# Nanobody variants against a Pseudomonadota toxin

The nanobody covered a patch of β-strands and adjoining loops on a toxin from Pseudomonadota, a surface where aliphatic and aromatic side chains lay among charged ones. All structures and binding outcomes here were predicted by computation, and none was measured.

Target: MYYNQTDVVYEYSKEKSLLLKEGRGISFEEVVVAIENAGLLDIVLHPNTVKYAHQKMYVVEINNYAYLVPFVEKQNGVFLKTIFPCRKTTKKYLNSGMKVGIHEKK

Starting nanobody: QWQLVESGGGLVQAGGSLRLSCTASGFTGTIPVMGWYRQTAGNEREWVAFILSGGTRIYADSVKGRFTISRDNAKNTVYLQMNSLKPEDTAVYYCAALAFDSSGERHWGQGTPVTVSS

Predicted starting complex, target first:
């Protein structure tokens, strides 16, 4: 029986959210809002840099930039671990829709 | 060597249903993320639904309430039940897997065409 087919519960540390906002300008609350407003671009795995090499990450667009958001599954939801801005991911998902677009560095 | 094989596409009238299947072989262990993407002519592939190995299911807004993704972890098989089909659901549907290999990149099937006539 289906009873919650549309809602994923997002959990995270409020303390870490404040630190991320202060240090990186992006909070978990902003990430959740973006995911819920069509800002989820994809789900990817961390490219083989972690010994337990299956870290799932959301790719989330906020203000024309892409963020990688590692998460783990929980019963009926996910726990968001942290937020990384990523230039390579921004180029891949937000700048690659054109055939050429020799987009400049920053 | 891995393979992803889709089946279940075809022609259906609007309001109808189809069930897509995709079986993964050649992968070691349970695949962490499987899902479906679709591609219309002249557009990039767009994600439709994901299912994680722990059972979490994630849907694009355009298909919520109409499509249901499920998986059989023992068979590394994913299913997409598509109900209340609309002409805008017409696309080639691709199975995708994020697996344990060293690349971290998505593996794709060959695609299965779905046409929804009005």
């Amino acid at each position: 029986m289906y009873y919650n087919q549309t809602d994923v519960v997002y959990e995270y540390s409020k303390e870490k959210s404040l630190l991320l906002k202060e240090g990186r300008g992006i909070s978990f609350e902003e990430v959740v809002v973006a995911i819920e407003n069509a800002g989820l671009l994809d789900i990817v795995l961390h490219p083989n840099t972690v010994k337990y090499a299956h870290q799932k990450m959301y790719v989330v667009e906020i203000n024309n930039y892409a963020y990688l958001v590692p998460f783990v599954e929980k019963q009926n939801g996910v726990f968001l671990k942290t937020i990384f801005p990523c230039r390579k991911t921004t180029k891949k998902y937000l700048n690659s829709g054109m055939k050429v677009g020799i987009h400049e560095k920053k | 060597q891995w393979q992803l094989v889709e089946s279940g596409g075809g022609l259906v009238q609007a309001g109808g249903s189809l069930r897509l299947s995709c079986t993964a072989s050649g992968f070691t262990g349970t695949i962490p993320v499987m899902g479906w993407y679709r591609q219309t002519a002249g557009n990039e592939r767009e994600w439709v639904a994901f299912i994680l190995s722990g059972g979490t299911r994630i849907y694009a807004d355009s298909v919520k309430g109409r499509f249901t993704i499920s998986r059989d972890n023992a068979k590394n098989t994913v299913y997409l039940q598509m109900n209340s089909l609309k002409p805008e659901d017409t696309a080639v549907y691709y199975c995708a897997a994020l697996a344990f290999d060293s690349s971290g990149e998505r593996h794709w099937g060959q695609g299965t065409p779905v046409t929804v006539s009005s």

Numbering is sequential along each chain, without an antibody scheme. Initially, the binder's CDR2 met target Glu73, its framework covered target Leu40 to Asp42, and CDR3 reached target Leu45 and His54. Each variant was built on and compared with the template, the best design up to that point. All mutations were in the binder.

## Ile58→Phe + Phe100→Ser

Predicted affinity rose sharply with Ile58→Phe + Phe100→Ser, and this variant became the template. In CDR2, isoleucine had touched only target Tyr58, whereas the broader phenylalanine also reached target Val8 and Ile43. In CDR3, serine kept the contact with target His54 and added a hydrogen bond. Fuller hydrophobic packing, the polar pairing, or both could explain the gain.

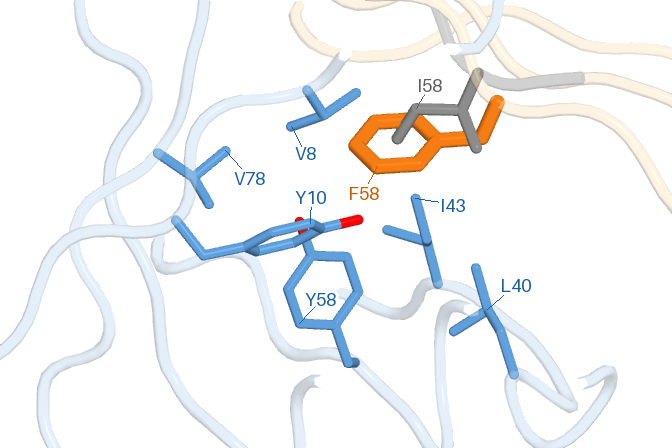
Ile58→Phe, with the old side chain gray, the new one orange, and target residues including Val8, Ile43 and Tyr58 blue. The close-ups each come from a single predicted structure, whose polar contacts are dashed; some don't hold up in repeat predictions, and the text doesn't count them.

## Gly54→His + Leu98→Ile

Gly54→His + Leu98→Ile was predicted to be severely damaging, and no reliable pose emerged. The backbone of Gly54 in CDR2 had bonded to target Glu73, while Leu98 in CDR3 had rested on target Val44 and Leu45. Histidine may have strained the turn, or β-branched isoleucine may have fitted poorly.

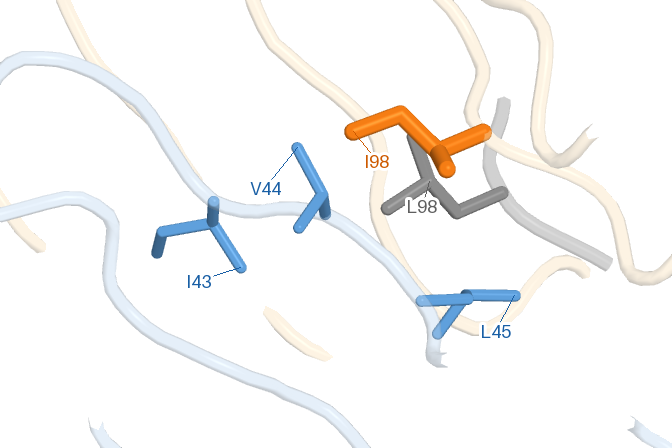
Leu98→Ile beside target Ile43, Val44 and Leu45.

## Arg57→Gly + Leu98→Tyr

Arg57→Gly + Leu98→Tyr gave a far poorer predicted binder, with an uncertain placement. Arg57 had only grazed target Gln5 and Val8, but glycine could have loosened CDR2. Tyrosine may also have been too bulky for leucine's site.

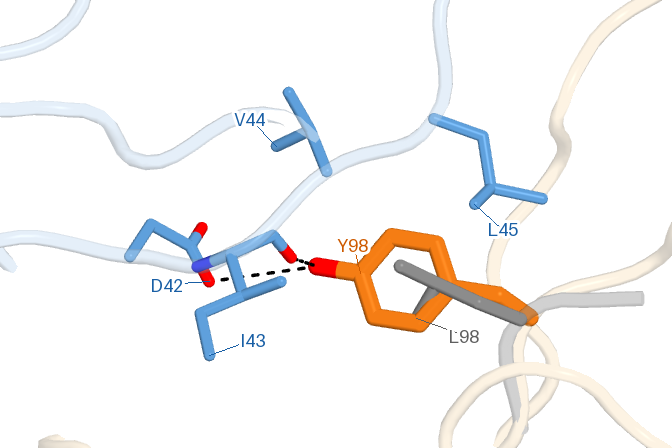
Leu98→Tyr along target Asp42 to Leu45.

## Phe58→Tyr + Ser100→Asn

Phe58→Tyr + Ser100→Asn was predicted to destabilize the complex greatly. Both positions kept their partners, and the new hydroxyl even bonded to target Tyr58. However, the pose shifted and framework Tyr37 lost its packing against target Asp42, suggesting that the larger side chains were accommodated at a cost elsewhere.

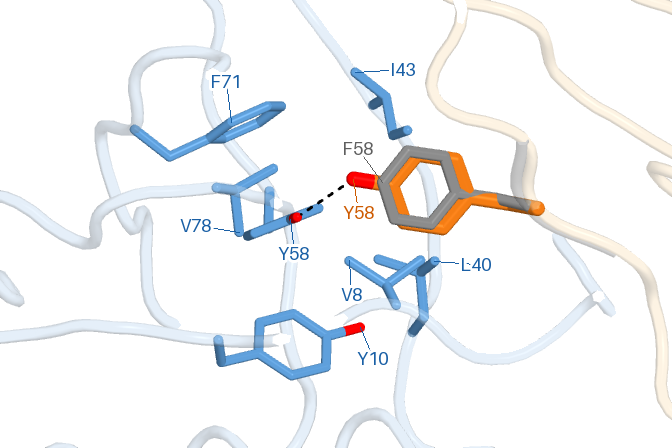
Binder Phe58→Tyr among target Val8, Ile43 and Tyr58.

## Phe50→Arg + Leu98→Ile

With Phe50→Arg + Leu98→Ile, predicted affinity fell steeply and the pose was unresolved. Phe50 in CDR2 had covered target Asp42 and Ile43. Arginine might pair with aspartate, but probably replaced that flat surface poorly; the isoleucine could equally have been responsible.

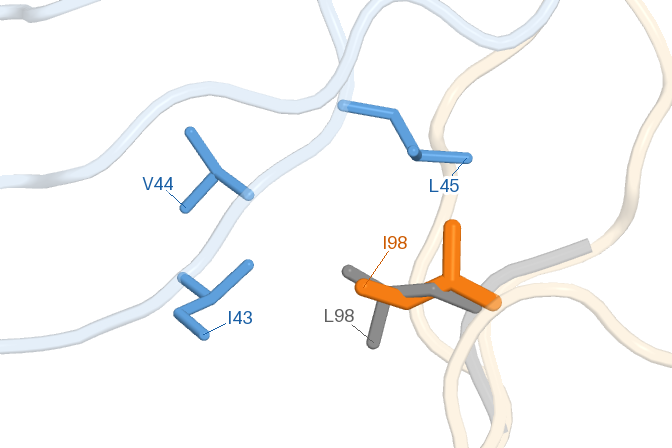
Leu98→Ile overlaid on the template pose, near target Ile43, Val44 and Leu45.

## Thr56→Arg + Phe58→Tyr

Thr56→Arg + Phe58→Tyr was predicted to be very damaging, leaving no trustworthy pose. Thr56 in CDR2 had touched target Val8 and held target Glu73 through both backbone and side chain. Arginine was perhaps too long for that arrangement, while tyrosine again put a hydroxyl into largely nonpolar surroundings.

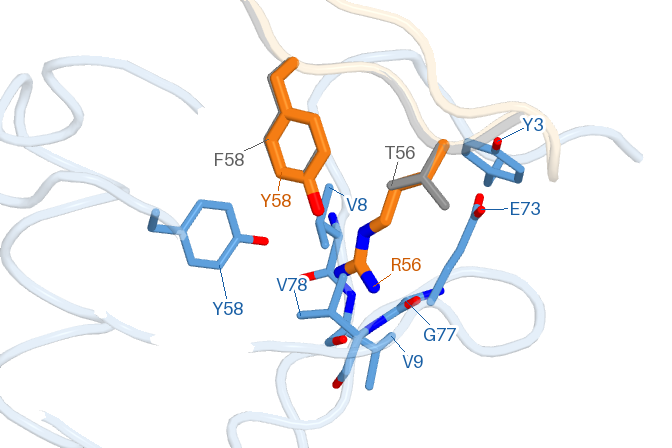
Thr56→Arg + Phe58→Tyr on the template pose, near target Val8, Tyr58 and Glu73.

## Ser100→Arg + Ser102→Arg

A much poorer predicted binder came from Ser100→Arg + Ser102→Arg, and it could not be placed reliably. In CDR3, Ser100 had bonded to target His54 and Ser102 had brushed target Thr49. Two long cationic side chains may have crowded that target loop.

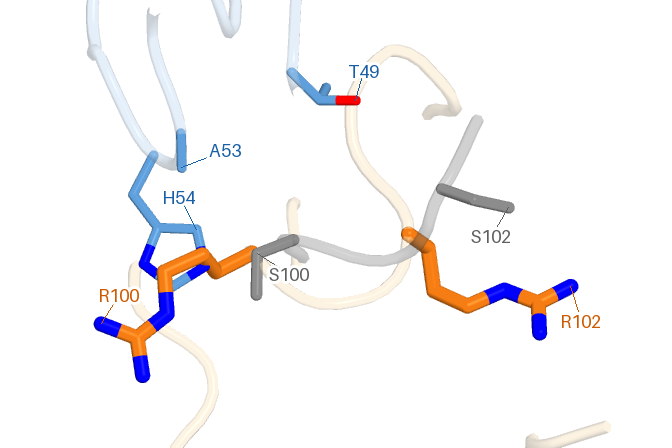
Ser100→Arg + Ser102→Arg on the template pose, beside target Thr49, Ala53 and His54.

## Gly55→Met + Thr56→Asp

Gly55→Met + Thr56→Asp lowered predicted affinity drastically, with no dependable pose. Both original CDR2 residues had hydrogen-bonded to target Glu73, so repulsion between carboxylates was a plausible cause, although methionine's effect was not separated.

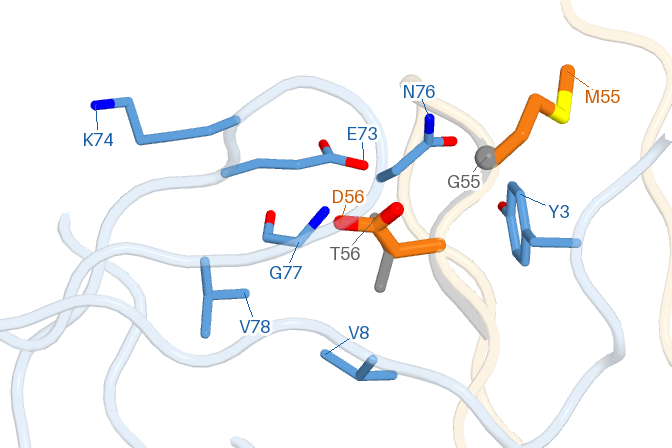
Gly55→Met + Thr56→Asp on the template pose, near target Val8 and Glu73.

## Gly55→His + Gly104→His

Gly55→His + Gly104→His was predicted to be advantageous, and both mutations entered the template. His55 kept glycine's backbone bond to target Glu73. In CDR3, Gly104 had skimmed target Leu45 and Thr49, whereas His104 found no consistent partner. These contacts did not explain the improvement.

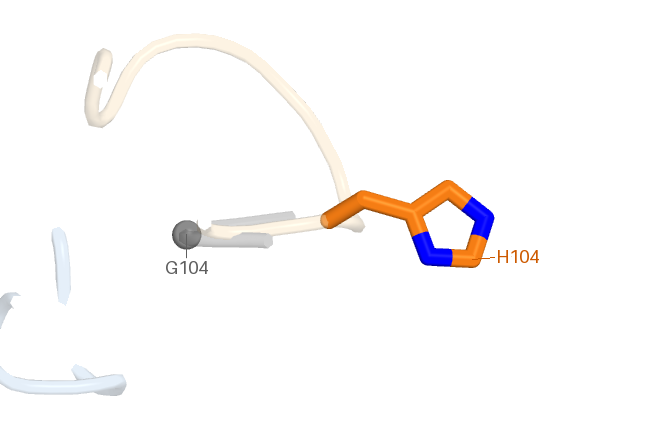
Gly104→His, with the previous binder overlaid on the new pose and no target residue close enough to draw.

## Ser53→Gly + Glu105→Lys

Ser53→Gly + Glu105→Lys was predicted to destabilize the complex severely, and its geometry became uncertain. Ser53 in CDR2 had scarcely reached target Glu73, and Glu105 in CDR3 had no regular contact. Altered loop flexibility or charge may have mattered, but the interface offered little explanation.

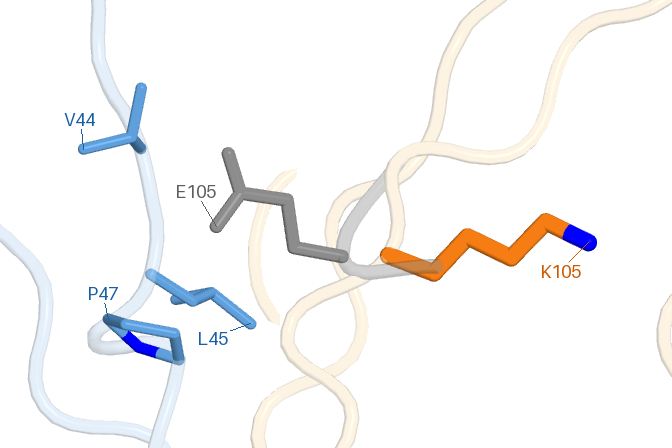
Glu105→Lys on the template pose, with target Val44, Leu45 and Pro47.

## Phe50→Tyr + Phe58→Arg

Predicted affinity dropped heavily with Phe50→Tyr + Phe58→Arg, and no convincing pose remained. Both phenylalanines had leaned on target Ile43, where burying a hydroxyl or a charge was probably costly.

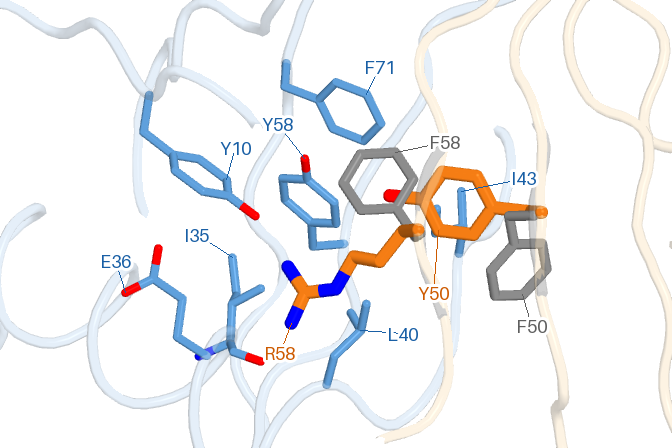
Phe50→Tyr + Phe58→Arg on the template pose, near target Leu40, Ile43 and Tyr58.

## Gly54→His + Glu105→Arg

Gly54→His + Glu105→Arg made a far poorer predicted binder. The pose moved and binder residue 54 lost its backbone bond to target Glu73, while residue 105 still had no steady contact. This fitted a need for glycine in the CDR2 turn, without proving it.

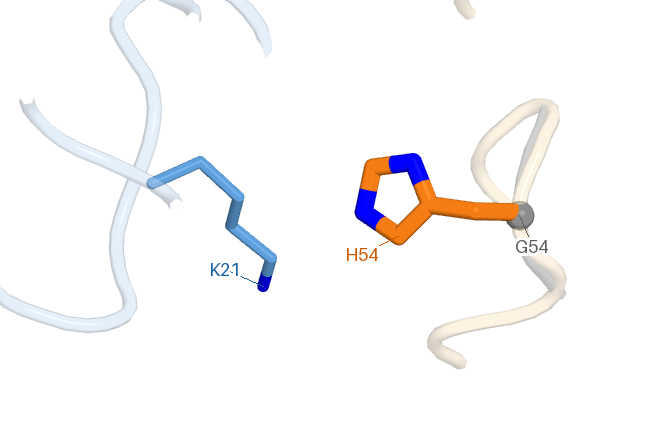
Gly54→His with target Lys21, the template overlaid on the new pose.

## Pro32→Asp + His104→Gly

Pro32→Asp + His104→Gly was predicted to stabilize the complex and became the template. In CDR1, proline had simply lain against target His54; aspartate also hydrogen-bonded to it and reached target Leu45. Binder Ser100 lost its bond to that histidine's side chain, and binder Leu98 lost some packing against target Ile43. Restored Gly104 again brushed target Leu45 and Thr49. Aspartate may have suited the histidine better, though the reversion could also have helped.

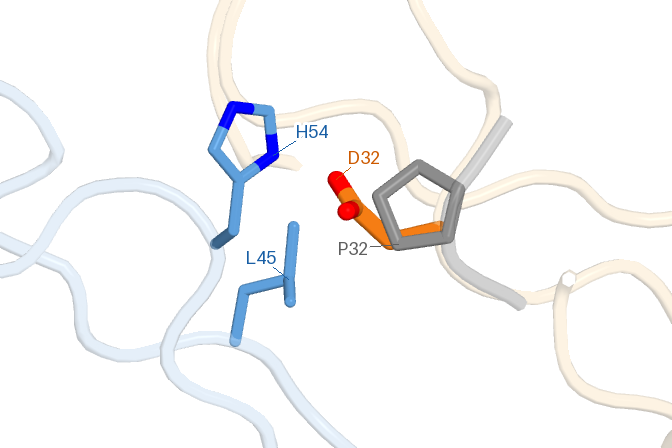
Pro32→Asp beside target Leu45 and His54.

## Leu98→Tyr + Ser100→Gly

Leu98→Tyr + Ser100→Gly was predicted to be highly damaging. Tyrosine kept leucine's partners and added a bond to the backbone of target Ile43. Glycine, however, gave up serine's bond to the backbone of target His54, and binder Asp32 lost contact with target Leu45. The losses apparently outweighed the gains.

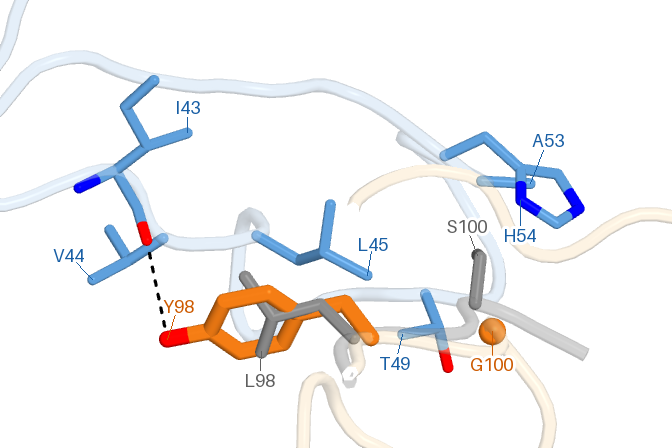
Leu98→Tyr + Ser100→Gly near target Ile43, Leu45 and His54.

## Thr56→Met + Phe58→Pro

Predicted affinity fell with Thr56→Met + Phe58→Pro. Methionine reached target Gly77 and Val78 but lacked threonine's side-chain bond to target Glu73. Proline reduced the aromatic packing to a glancing contact with target Ile43. The binder shifted and picked up other contacts, seemingly too little to compensate.

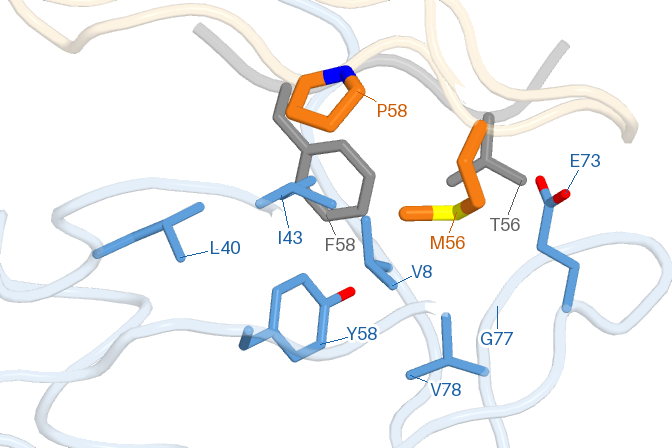
Thr56→Met + Phe58→Pro with target Val8, Ile43, Glu73 and Val78.

## Asp32→Leu + Leu52→Lys

Asp32→Leu + Leu52→Lys was predicted to be strongly destabilizing, with no credible pose. Leucine could not reproduce aspartate's bond to target His54. Leu52 in CDR2 had nestled against target Lys56, Phe71 and Glu73, where an incoming lysine might face burial and a like charge.

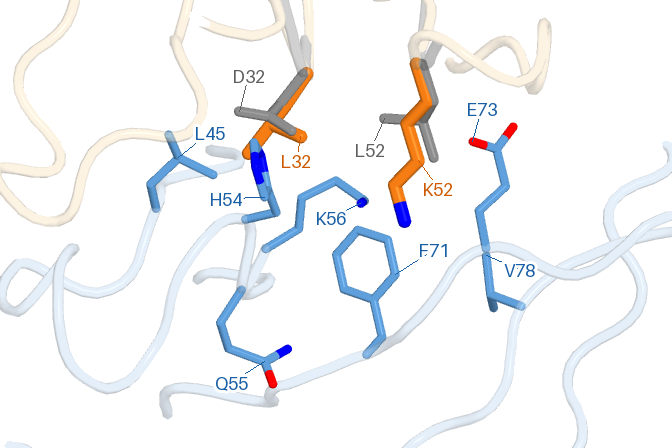
Asp32→Leu + Leu52→Lys on the template pose, near target His54, Lys56 and Phe71.

## Asp32→Asn + Leu98→Val

Asp32→Asn + Leu98→Val yielded a much poorer predicted binder whose placement was unclear. Asparagine removed the charge beside target His54, and valine shortened the side chain facing target Val44 and Leu45. Either could have caused the loss.

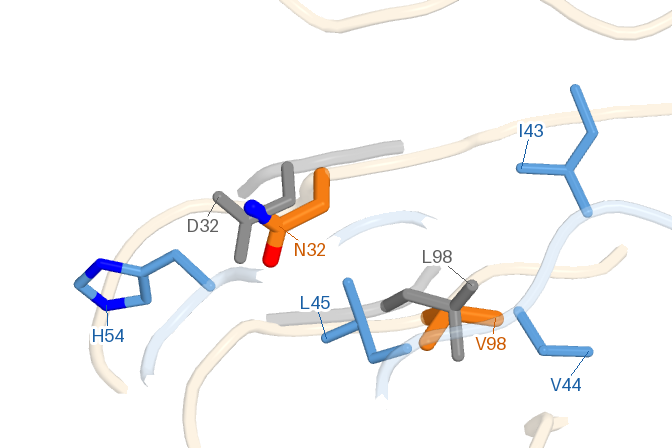
Asp32→Asn + Leu98→Val with target Val44, Leu45 and His54.

## Pro32→Asp + Gly55→His + Ile58→Phe + Phe100→Ser

The best design carried these four mutations. It was a far better predicted binder than the start, with a confidently modelled interface.

Final nanobody: QWQLVESGGGLVQAGGSLRLSCTASGFTGTIDVMGWYRQTAGNEREWVAFILSGHTRFYADSVKGRFTISRDNAKNTVYLQMNSLKPEDTAVYYCAALASDSSGERHWGQGTPVTVSS

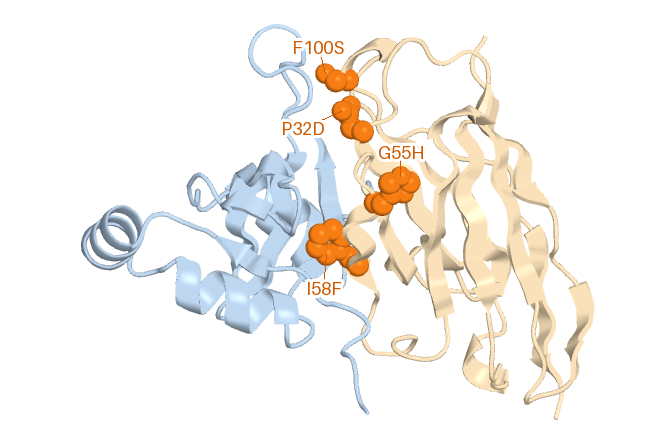
The final complex, with the target pale blue, the binder pale orange and side chains differing from the start as orange spheres.

The predictions favored a hydrophobic core: binder Phe50 and Phe58 around target Ile43, binder Leu52 against target Phe71, and binder Leu98 on target Val44 and Leu45. The binder's Trp47 covered target Leu40 and Leu41, while its Tyr37 and Arg106 engaged target Asp42, though these three were never varied.

Around that core, they favored short polar side chains: binder Asp32 and Ser100 at target His54, and binder Thr56, backed by the Gly54 and His55 backbones, at target Glu73. They disfavored variants that put charges or hydroxyls on the core phenylalanine sites, replaced Leu98 or Gly54, or lengthened residues 56 and 100. Because mutations came in pairs, each preference remained an inference, and an extra hydrogen bond was no guarantee of higher predicted affinity.